User: The target is a cupin type-2 domain-containing protein from Nitrobacteraceae.

Target sequence: MQKLFLTSIIAMLISSAHAQGITRDELKRADLTGKDMDVIVTIVTVLPGENLPRHIHPGEEVVYVLDGAMLELPDGSQRQFPTGAATINIRNVPHAEFKVAGDKALKMLTVHIVDKGKPVTEVVK

Starting antibody Fv: VH: QVQLVQSGAEVKKPGASVKVSCKAFGYTFTDYLIHWVRQAPGQGLEWVGWIRASSGHTKYAQKFQGRVTMTRDTSISTAYMELSRLRSDDTAVYYCARRHVKEEGSGFDVWGQGTMVTVSS VL: DIQMTQSPSSVSASVGDRVTIACRASQDVEGFLNWYQQRPGKAPQLLIYAADNLQSGVPSRFSGSGSGTDFTLTINSLQPEDFATYYCQQTYGKPLTFGGGTKLEIK

Co-folded model of the target and the binder:
């Protein structure tokens, strides 16, 4: 009885300890017809001061900016990422890194079309 | 006129530290990043990192993380780079160069004259 | 890290020649590609920024082109003062990286 209860408490504490300034709210998920891939629709929010690391996906990522923000790029320059901007990030091509500058959060609609059984996002060094 | 003027040559022993200064003239210092780039004798260019003059925020190449510290003093429009635990392969000319904060895709349009740092036993 | 490969490593040419220098990135750098000239004993000087934009005060015989991973610096009518080493630089990813350089010798 007590050992099982303690194990459950530890698991919940570990799960709740990762409050981050980057959130991913998955809206829909489906199989891609005719391929062993997922289609995943997500709202991604990046709070001011947060860094989105350089990363890849095992498939394409479509991005549409819902709420734009000022970004700090790796060379230290700042760039407005405007509301309504769109881009497609290609399979296994590194993209990002940036930090959200200023006091507005970046909010994006993303669609990932990615291989099943792999992490959707893999941070690259 | 716009220019960056660096401190003079330094000769150091292995294990010491060096601090190079870079004084800005003729422009609004806080509108720019200061990048540091080094060049070993007969070799190419190697990026060390940048400091944002307005805030003091820094980014370093991973190779230098833990050994380099970049600072600035906005009251005298001067940036500094300190490299610690020097070894012979740190022998190089160290350049400072500016880049505008708001001009995406811009290059390093003004460079200091360079500071030779020699590390020898 | 994004590796920048320049070719050739050196070139000899005559005054008036057209010279091209290639730079290849190990991944797409989104046009964040600069070119510098370094004369012996001097600091580098910016020639071209954002792949194809001529820096103010640089002679129009210099031009840049390319996109994605493949970039070219062209000198259309080589002058004696163009003796130098030329470097490409990507500023897309950290660390910022330079090509290995191309030494241009004037005959």
């Amino acid at each position: 009885m007590q050992k099982l209860f303690l194990t459950s408490i530890i698991a919940m504490l570990i799960s709740s300890a990762h409050a981050q300034g980057i959130t991913r709210d998955e809206l829909k998920r489906a199989d891609l017809t005719g391929k062993d891939m997922d289609v995943i629709v997500t709202i991604v929010t990046v709070l001011p001061g947060e860094n989105l690391p350089r990363h890849i996906h095992p498939g394409e990522e479509v991005v549409y900016v819902l709420d734009g923000a000022m970004l700090e790029l790796p060379d230290g320059s700042q760039r407005q990422f405007p509301t309504g901007a769109a881009t497609i990030n290609i399979r296994n091509v590194p993209h990002a890194e940036f930090k959200v500058a200023g006091d507005k959060a970046l909010k994006m609609l993303t669609v990932h079309i990615v291989d099943k059984g792999k992490p959707v996002t893999e941070v690259v060094k | 006129q716009v220019q960056l003027v660096q401190s003079g040559a330094e000769v150091k022993k292995p294990g010491a530290s060096v601090k190079v200064s870079c004084k800005a003239f003729g422009y609004t210092f806080t509108d720019y990043l200061i990048h540091w780039v080094r060049q070993a004798p007969g070799q190419g260019l190697e990026w060390v990192g940048w400091i944002r003059a307005s805030s003091g925020h820094t980014k370093y190449a991973q190779k230098f993380q833990g050994r380099v510290t970049m600072t600035r003093d906005t009251s005298i429009s001067t940036a500094y780079m300190e490299l610690s635990r020097l070894r012979s392969d740190d022998t190089a000319v160290y350049y400072c160069a500016r880049r505008h904060v708001k001009e995406e895709g811009s290059g390093f349009d003004v460079w200091g004259q360079g500071t030779m740092v020699t590390v020898s036993s | 890290d994004i590796q920048m490969t320049q070719s050739p490593s050196s070139v000899s040419a005559s005054v008036g020649d057209r010279v091209t220098i290639a730079c290849r990135a190990s991944q797409d750098v989104e046009g964040f590609l600069n070119w510098y000239q370094q004369r012996p004993g001097k600091a580098p000087q910016l020639l071209i920024y954002a792949a194809d934009n001529l820096q103010s005060g640089v002679p129009s015989r210099f031009s840049g082109s390319g996109s994605g991973t493949d970039f070219t610096l062209t000198i259309n009518s080589l002058q004696p003062e163009d003796f130098a080493t030329y470097y490409c630089q990507q500023t897309y990813g950290k660390p910022l990286t330079f090509g290995g350089g191309t030494k241009l010798e004037i005959k």

Advisor: Every structure and outcome here is predicted by a model, with no binding measured.

User: Numbering sequentially along each chain, what does heavy-chain H57K do?

Advisor: It is predicted to impair binding. In CDR-H2, the histidine hydrogen-bonds to target E72. Lysine could in principle pair with that acid, but the model cannot place this candidate reliably, so the cause is unclear. The starting design remains the reference.

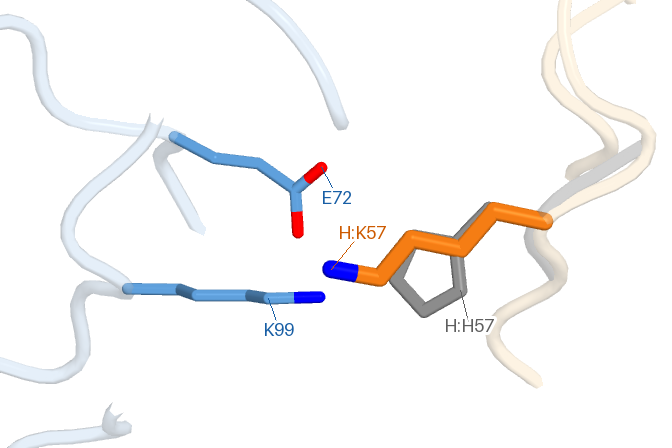
Heavy-chain H57K overlaid on the earlier pose near target E72 and K99, with the old side chain gray, the new orange and target residues blue. Throughout, dashed lines are the polar contacts of just the one model drawn; the discussion ignores those that don't recur across predictions.

User: What about light-chain L96K?

Advisor: This candidate is less likely to bind, by the model, and is dropped. The CDR-L3 leucine rests against target D75, while lysine yields no dependable pose. A nearby acid may not repay the cost of burying a charge.

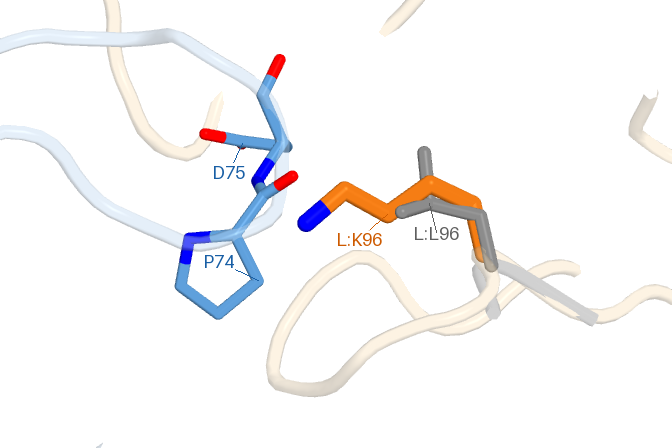
Light-chain L96K overlaid on the earlier pose, beside target P74 and D75.

User: And heavy-chain E104P with light-chain K94S?

Advisor: The pair is predicted to improve binding and becomes the reference. In CDR-H3, proline gives up glutamate's salt bridge to target R79 but still lies against it, and adds nonpolar contact with target L73. In CDR-L3, lysine grazes target P74 and E97, serine only P74. Heavy-chain K59 also gains a salt bridge to target E97. Neither swap can take sole credit.

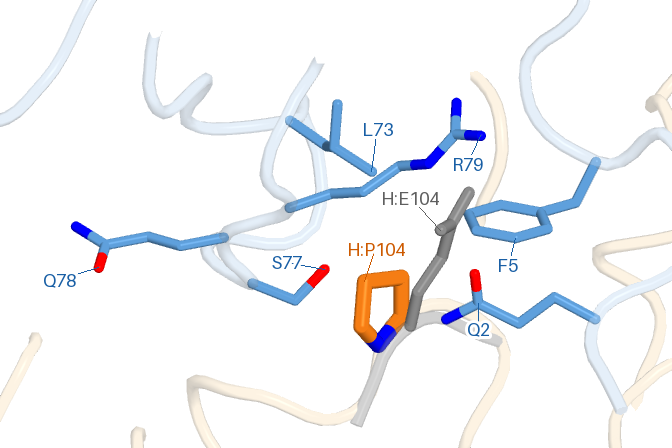
Heavy-chain E104P near target L73, S77 and R79, with the old binder overlaid on the new pose.

User: What does heavy-chain E103K do?

Advisor: Predicted binding improves, and the swap is kept. Either side chain at this CDR-H3 position only brushes target S77, and light-chain Q27 loses its hydrogen bond to target R54, so the contacts don't explain the gain.

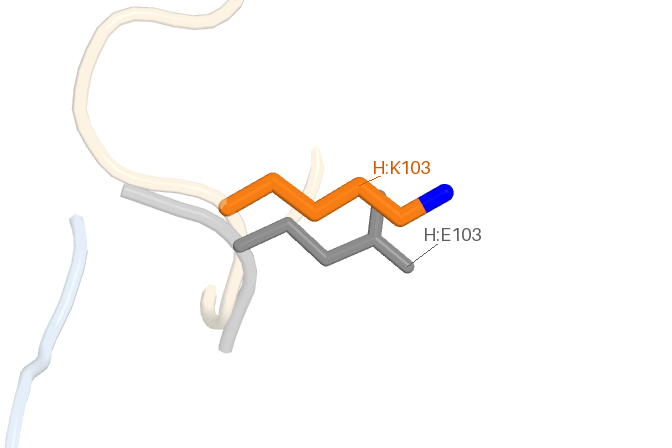
Heavy-chain E103K, with no target residue near enough to draw.

User: How does light-chain E30R fare?

Advisor: By the model, it is more likely to bind, making it the reference. The CDR-L1 glutamate has no lasting contact, whereas the longer arginine donates a hydrogen bond to the backbone of target P94, plausibly anchoring this loop. Light-chain Q27 gains hydrogen bonds to target R54 and the K125 backbone, and light-chain Y92 settles against R54, though light-chain F32 leaves target L73.

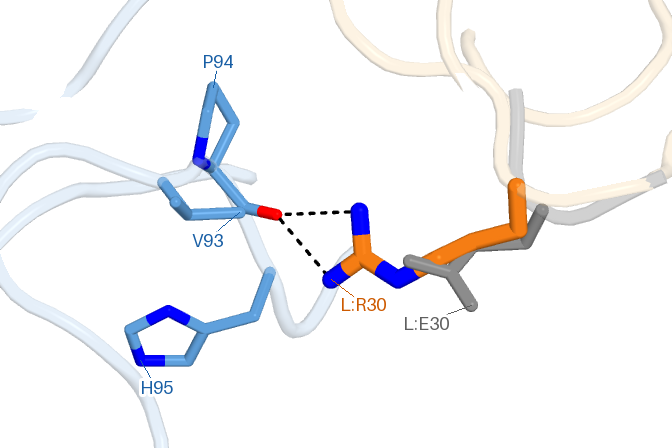
Light-chain E30R beside target V93, P94 and H95.

User: What about heavy-chain R99G with light-chain G93F?

Advisor: Predicted binding is about unchanged, so the reference stands. Glycine removes the CDR-H3 arginine's salt bridge to target D75 and hydrogen bond to target S77, while the heavy-chain G105 backbone picks up D75. In CDR-L3, phenylalanine presses on target R54 and P94 where glycine makes only faint contacts, but light-chain D1, I2 and Q27 each lose an interaction. The two swaps may offset each other.

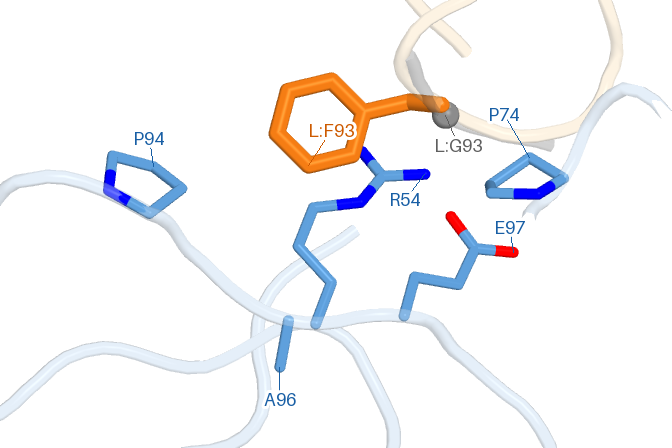
Light-chain G93F near target R54, P74, P94 and E97.

User: And light-chain Y92N with S94A?

Advisor: Together they are predicted to impair binding severely, and neither is kept. In CDR-L3, tyrosine lies against target R54 and hydrogen-bonds to the target P94 backbone; the smaller asparagine merely skims R54 and P74. With alanine, position 94 loses its backbone hydrogen bond to target E97. Either loss could matter.

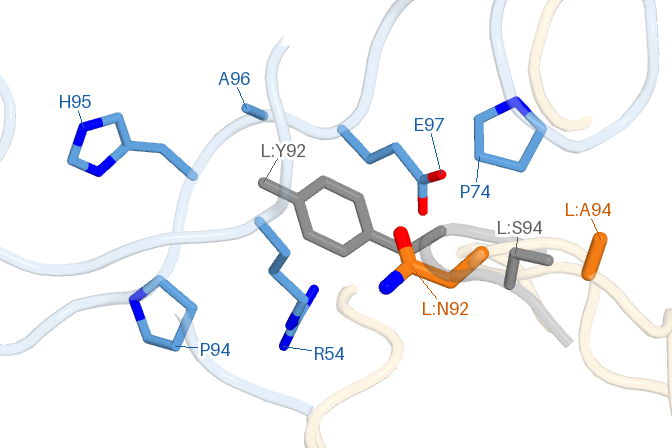
Light-chain Y92N and S94A near target R54, P74, P94 and E97.

User: What happens with heavy-chain H35F?

Advisor: The model makes binding far less likely, so histidine stays. This CDR-H1 residue touches target D75 and hydrogen-bonds to its backbone. Phenylalanine keeps the contact without the bond, and heavy-chain V101 loses its packing against target Q78. A larger, nonpolar ring probably fits poorly beside the aspartate.

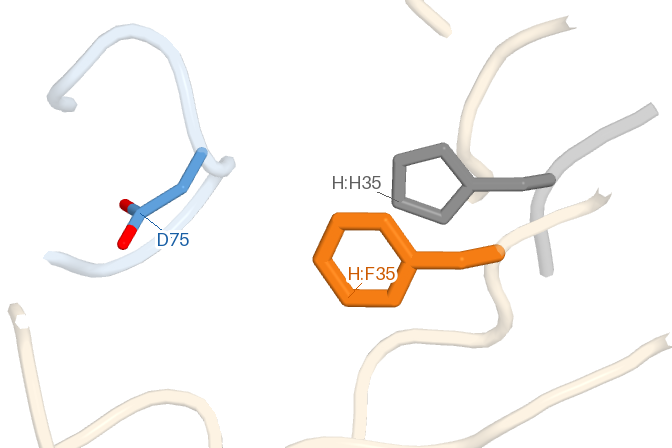
Heavy-chain H35F beside target D75.

User: And light-chain G93S?

Advisor: It is predicted to impair binding sharply, and is discarded. Glycine lightly contacts target R54, P74 and E97, while serine adds a hydrogen bond to E97. That doesn't account for the result; perhaps the loop needs glycine's backbone freedom.

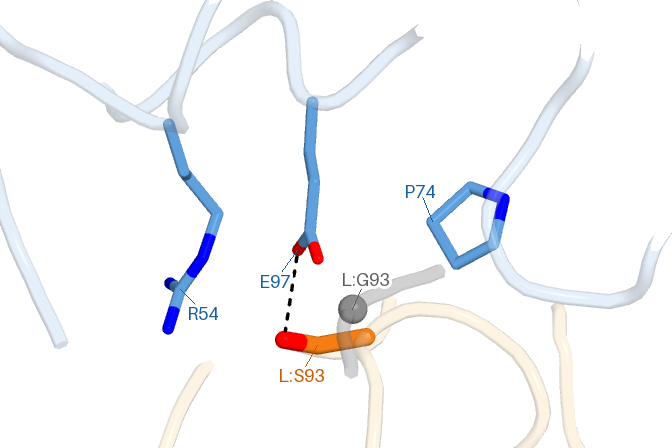
Light-chain G93S near target R54, P74 and E97.

User: How about heavy-chain R99S?

Advisor: This swap is predicted to improve binding and joins the reference. Serine hardly reaches target D75, giving up arginine's salt bridge there and its hydrogen bond to target S77. Heavy-chain H35 also loses its bond to D75, but the heavy-chain G105 backbone gains one, as in the candidate containing R99G. A small residue may let CDR-H3 settle around the aspartate.

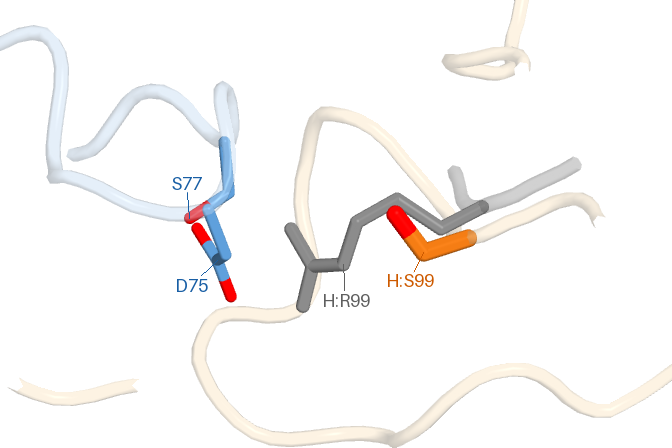
Heavy-chain R99S beside target D75 and S77.

User: What does heavy-chain P104E do?

Advisor: Binding is about equally likely, by the model, so proline stays. Proline sits against target L73, S77 and R79; glutamate keeps L73 and restores the R79 salt bridge. Packing and charge pairing seem interchangeable here. This hints that light-chain K94S contributes to the earlier paired gain, although the background now differs.

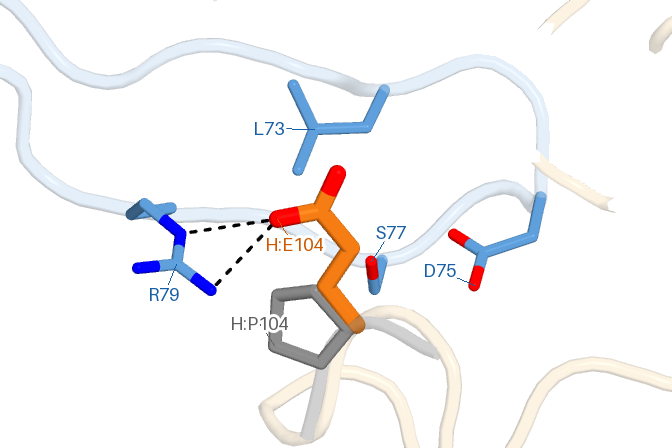
Heavy-chain P104E near target L73, D75, S77 and R79.

User: What about light-chain G93Y?

Advisor: Predicted binding is greatly impaired, and glycine is retained. Tyrosine turns a faint contact with target R54 into real packing, but light-chain I2 loses R54, light-chain D1 loses its backbone bond to target K125, and heavy-chain H35 comes off target D75. The ring may displace its neighbors.

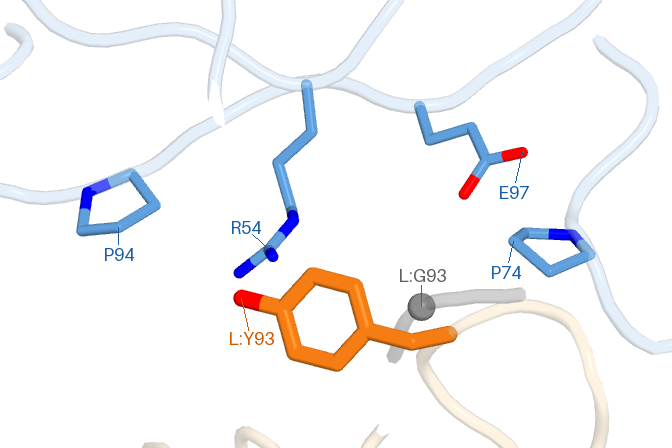
Light-chain G93Y near target R54, P74, P94 and E97.

User: And light-chain L96M?

Advisor: This candidate is much less likely to bind, by the model, and the reference holds. Leucine contacts target P74 and D75, methionine only D75. Heavy-chain H35, W50 and P104 lose packing against target D75, E72 and R79, respectively. Since lysine also fares poorly, leucine's branched shape probably matters.

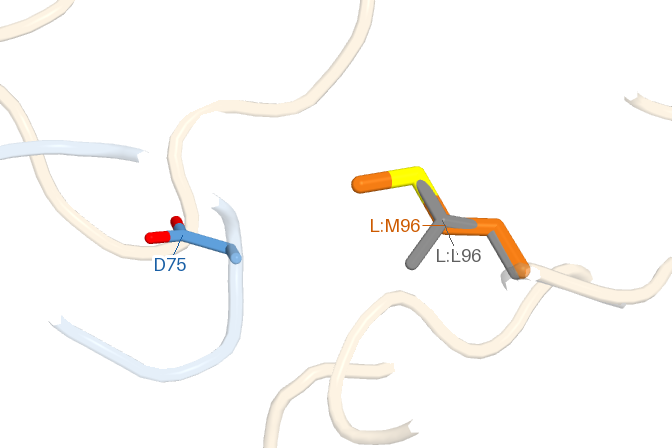
Light-chain L96M beside target D75, with the old binder overlaid on the new pose.

User: How do heavy-chain H35R and P104Q fare together?

Advisor: They are predicted to impair binding heavily, so both are dropped. Arginine replaces histidine's packing on target D75 with a hydrogen bond to its backbone. Glutamine touches target L73 and D75, without proline's S77 and R79 contacts. Heavy-chain W50 loses its hold on target P74 and D75. Crowding around D75 is plausible, but the blame cannot be divided.

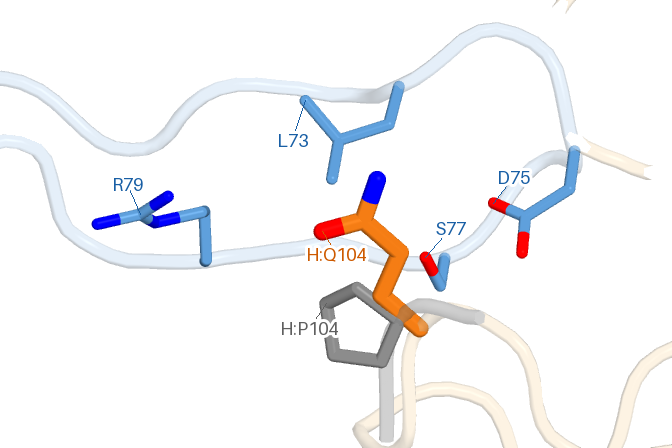
Heavy-chain P104Q near target L73, D75, S77 and R79.

User: What about light-chain G93F alone?

Advisor: The model makes it less likely to bind, leaving the reference unchanged. Unlike glycine, the ring leans on target R54 and P94, but light-chain D1 and I2 and heavy-chain H35 lose the same contacts as with tyrosine. This suggests that heavy-chain R99G masks a cost in the earlier pairing.

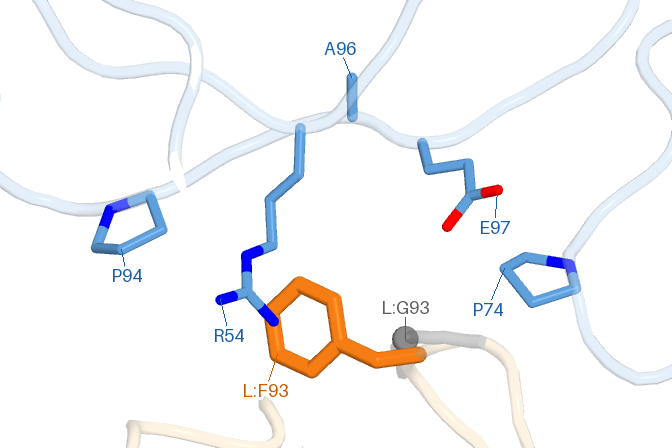
Light-chain G93F beside target R54, P74, P94 and E97.

User: Which candidate ranks highest, and what does this target want?

Advisor: The best carries heavy-chain R99S, E103K and E104P with light-chain E30R and K94S. By the model, it is far more likely to bind than the start, and its interface is confidently predicted.

Its sequence: VH: QVQLVQSGAEVKKPGASVKVSCKAFGYTFTDYLIHWVRQAPGQGLEWVGWIRASSGHTKYAQKFQGRVTMTRDTSISTAYMELSRLRSDDTAVYYCARSHVKKPGSGFDVWGQGTMVTVSS VL: DIQMTQSPSSVSASVGDRVTIACRASQDVRGFLNWYQQRPGKAPQLLIYAADNLQSGVPSRFSGSGSGTDFTLTINSLQPEDFATYYCQQTYGSPLTFGGGTKLEIK

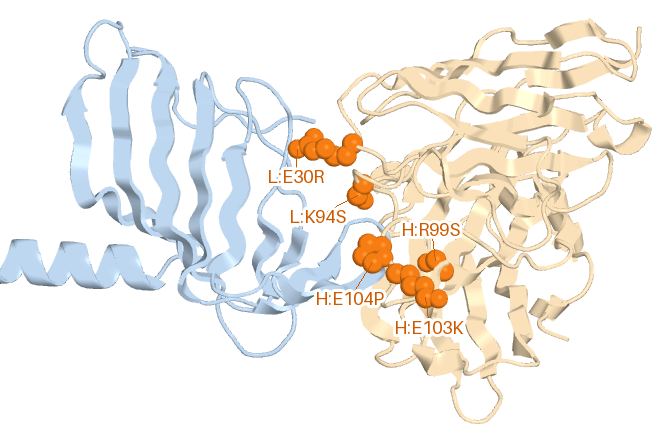
The final complex, with the target pale blue, the binder pale orange and side chains that differ from the start as orange spheres.

The predictions favor a close fit around target E72 to R79, especially D75: histidine at heavy-chain 35, branched leucine at light-chain 96, and a small residue at heavy-chain 99. Heavy-chain 104 accepts proline or glutamate, and 103 prefers lysine to glutamate for unclear reasons. Heavy-chain W50 supplies aromatic packing and R52 a salt bridge to target E72, though neither is varied.

Toward target R54, P94 and E97, they favor light-chain arginine at 30 as a hydrogen-bond donor, and light-chain Y92, G93 and S94 kept together. They disfavor serine or aromatics at light-chain 93, lysine or methionine at light-chain 96, phenylalanine at heavy-chain 35 and lysine at heavy-chain 57. Preserving the surrounding fit appears to count for more than adding any one hydrogen bond or salt bridge.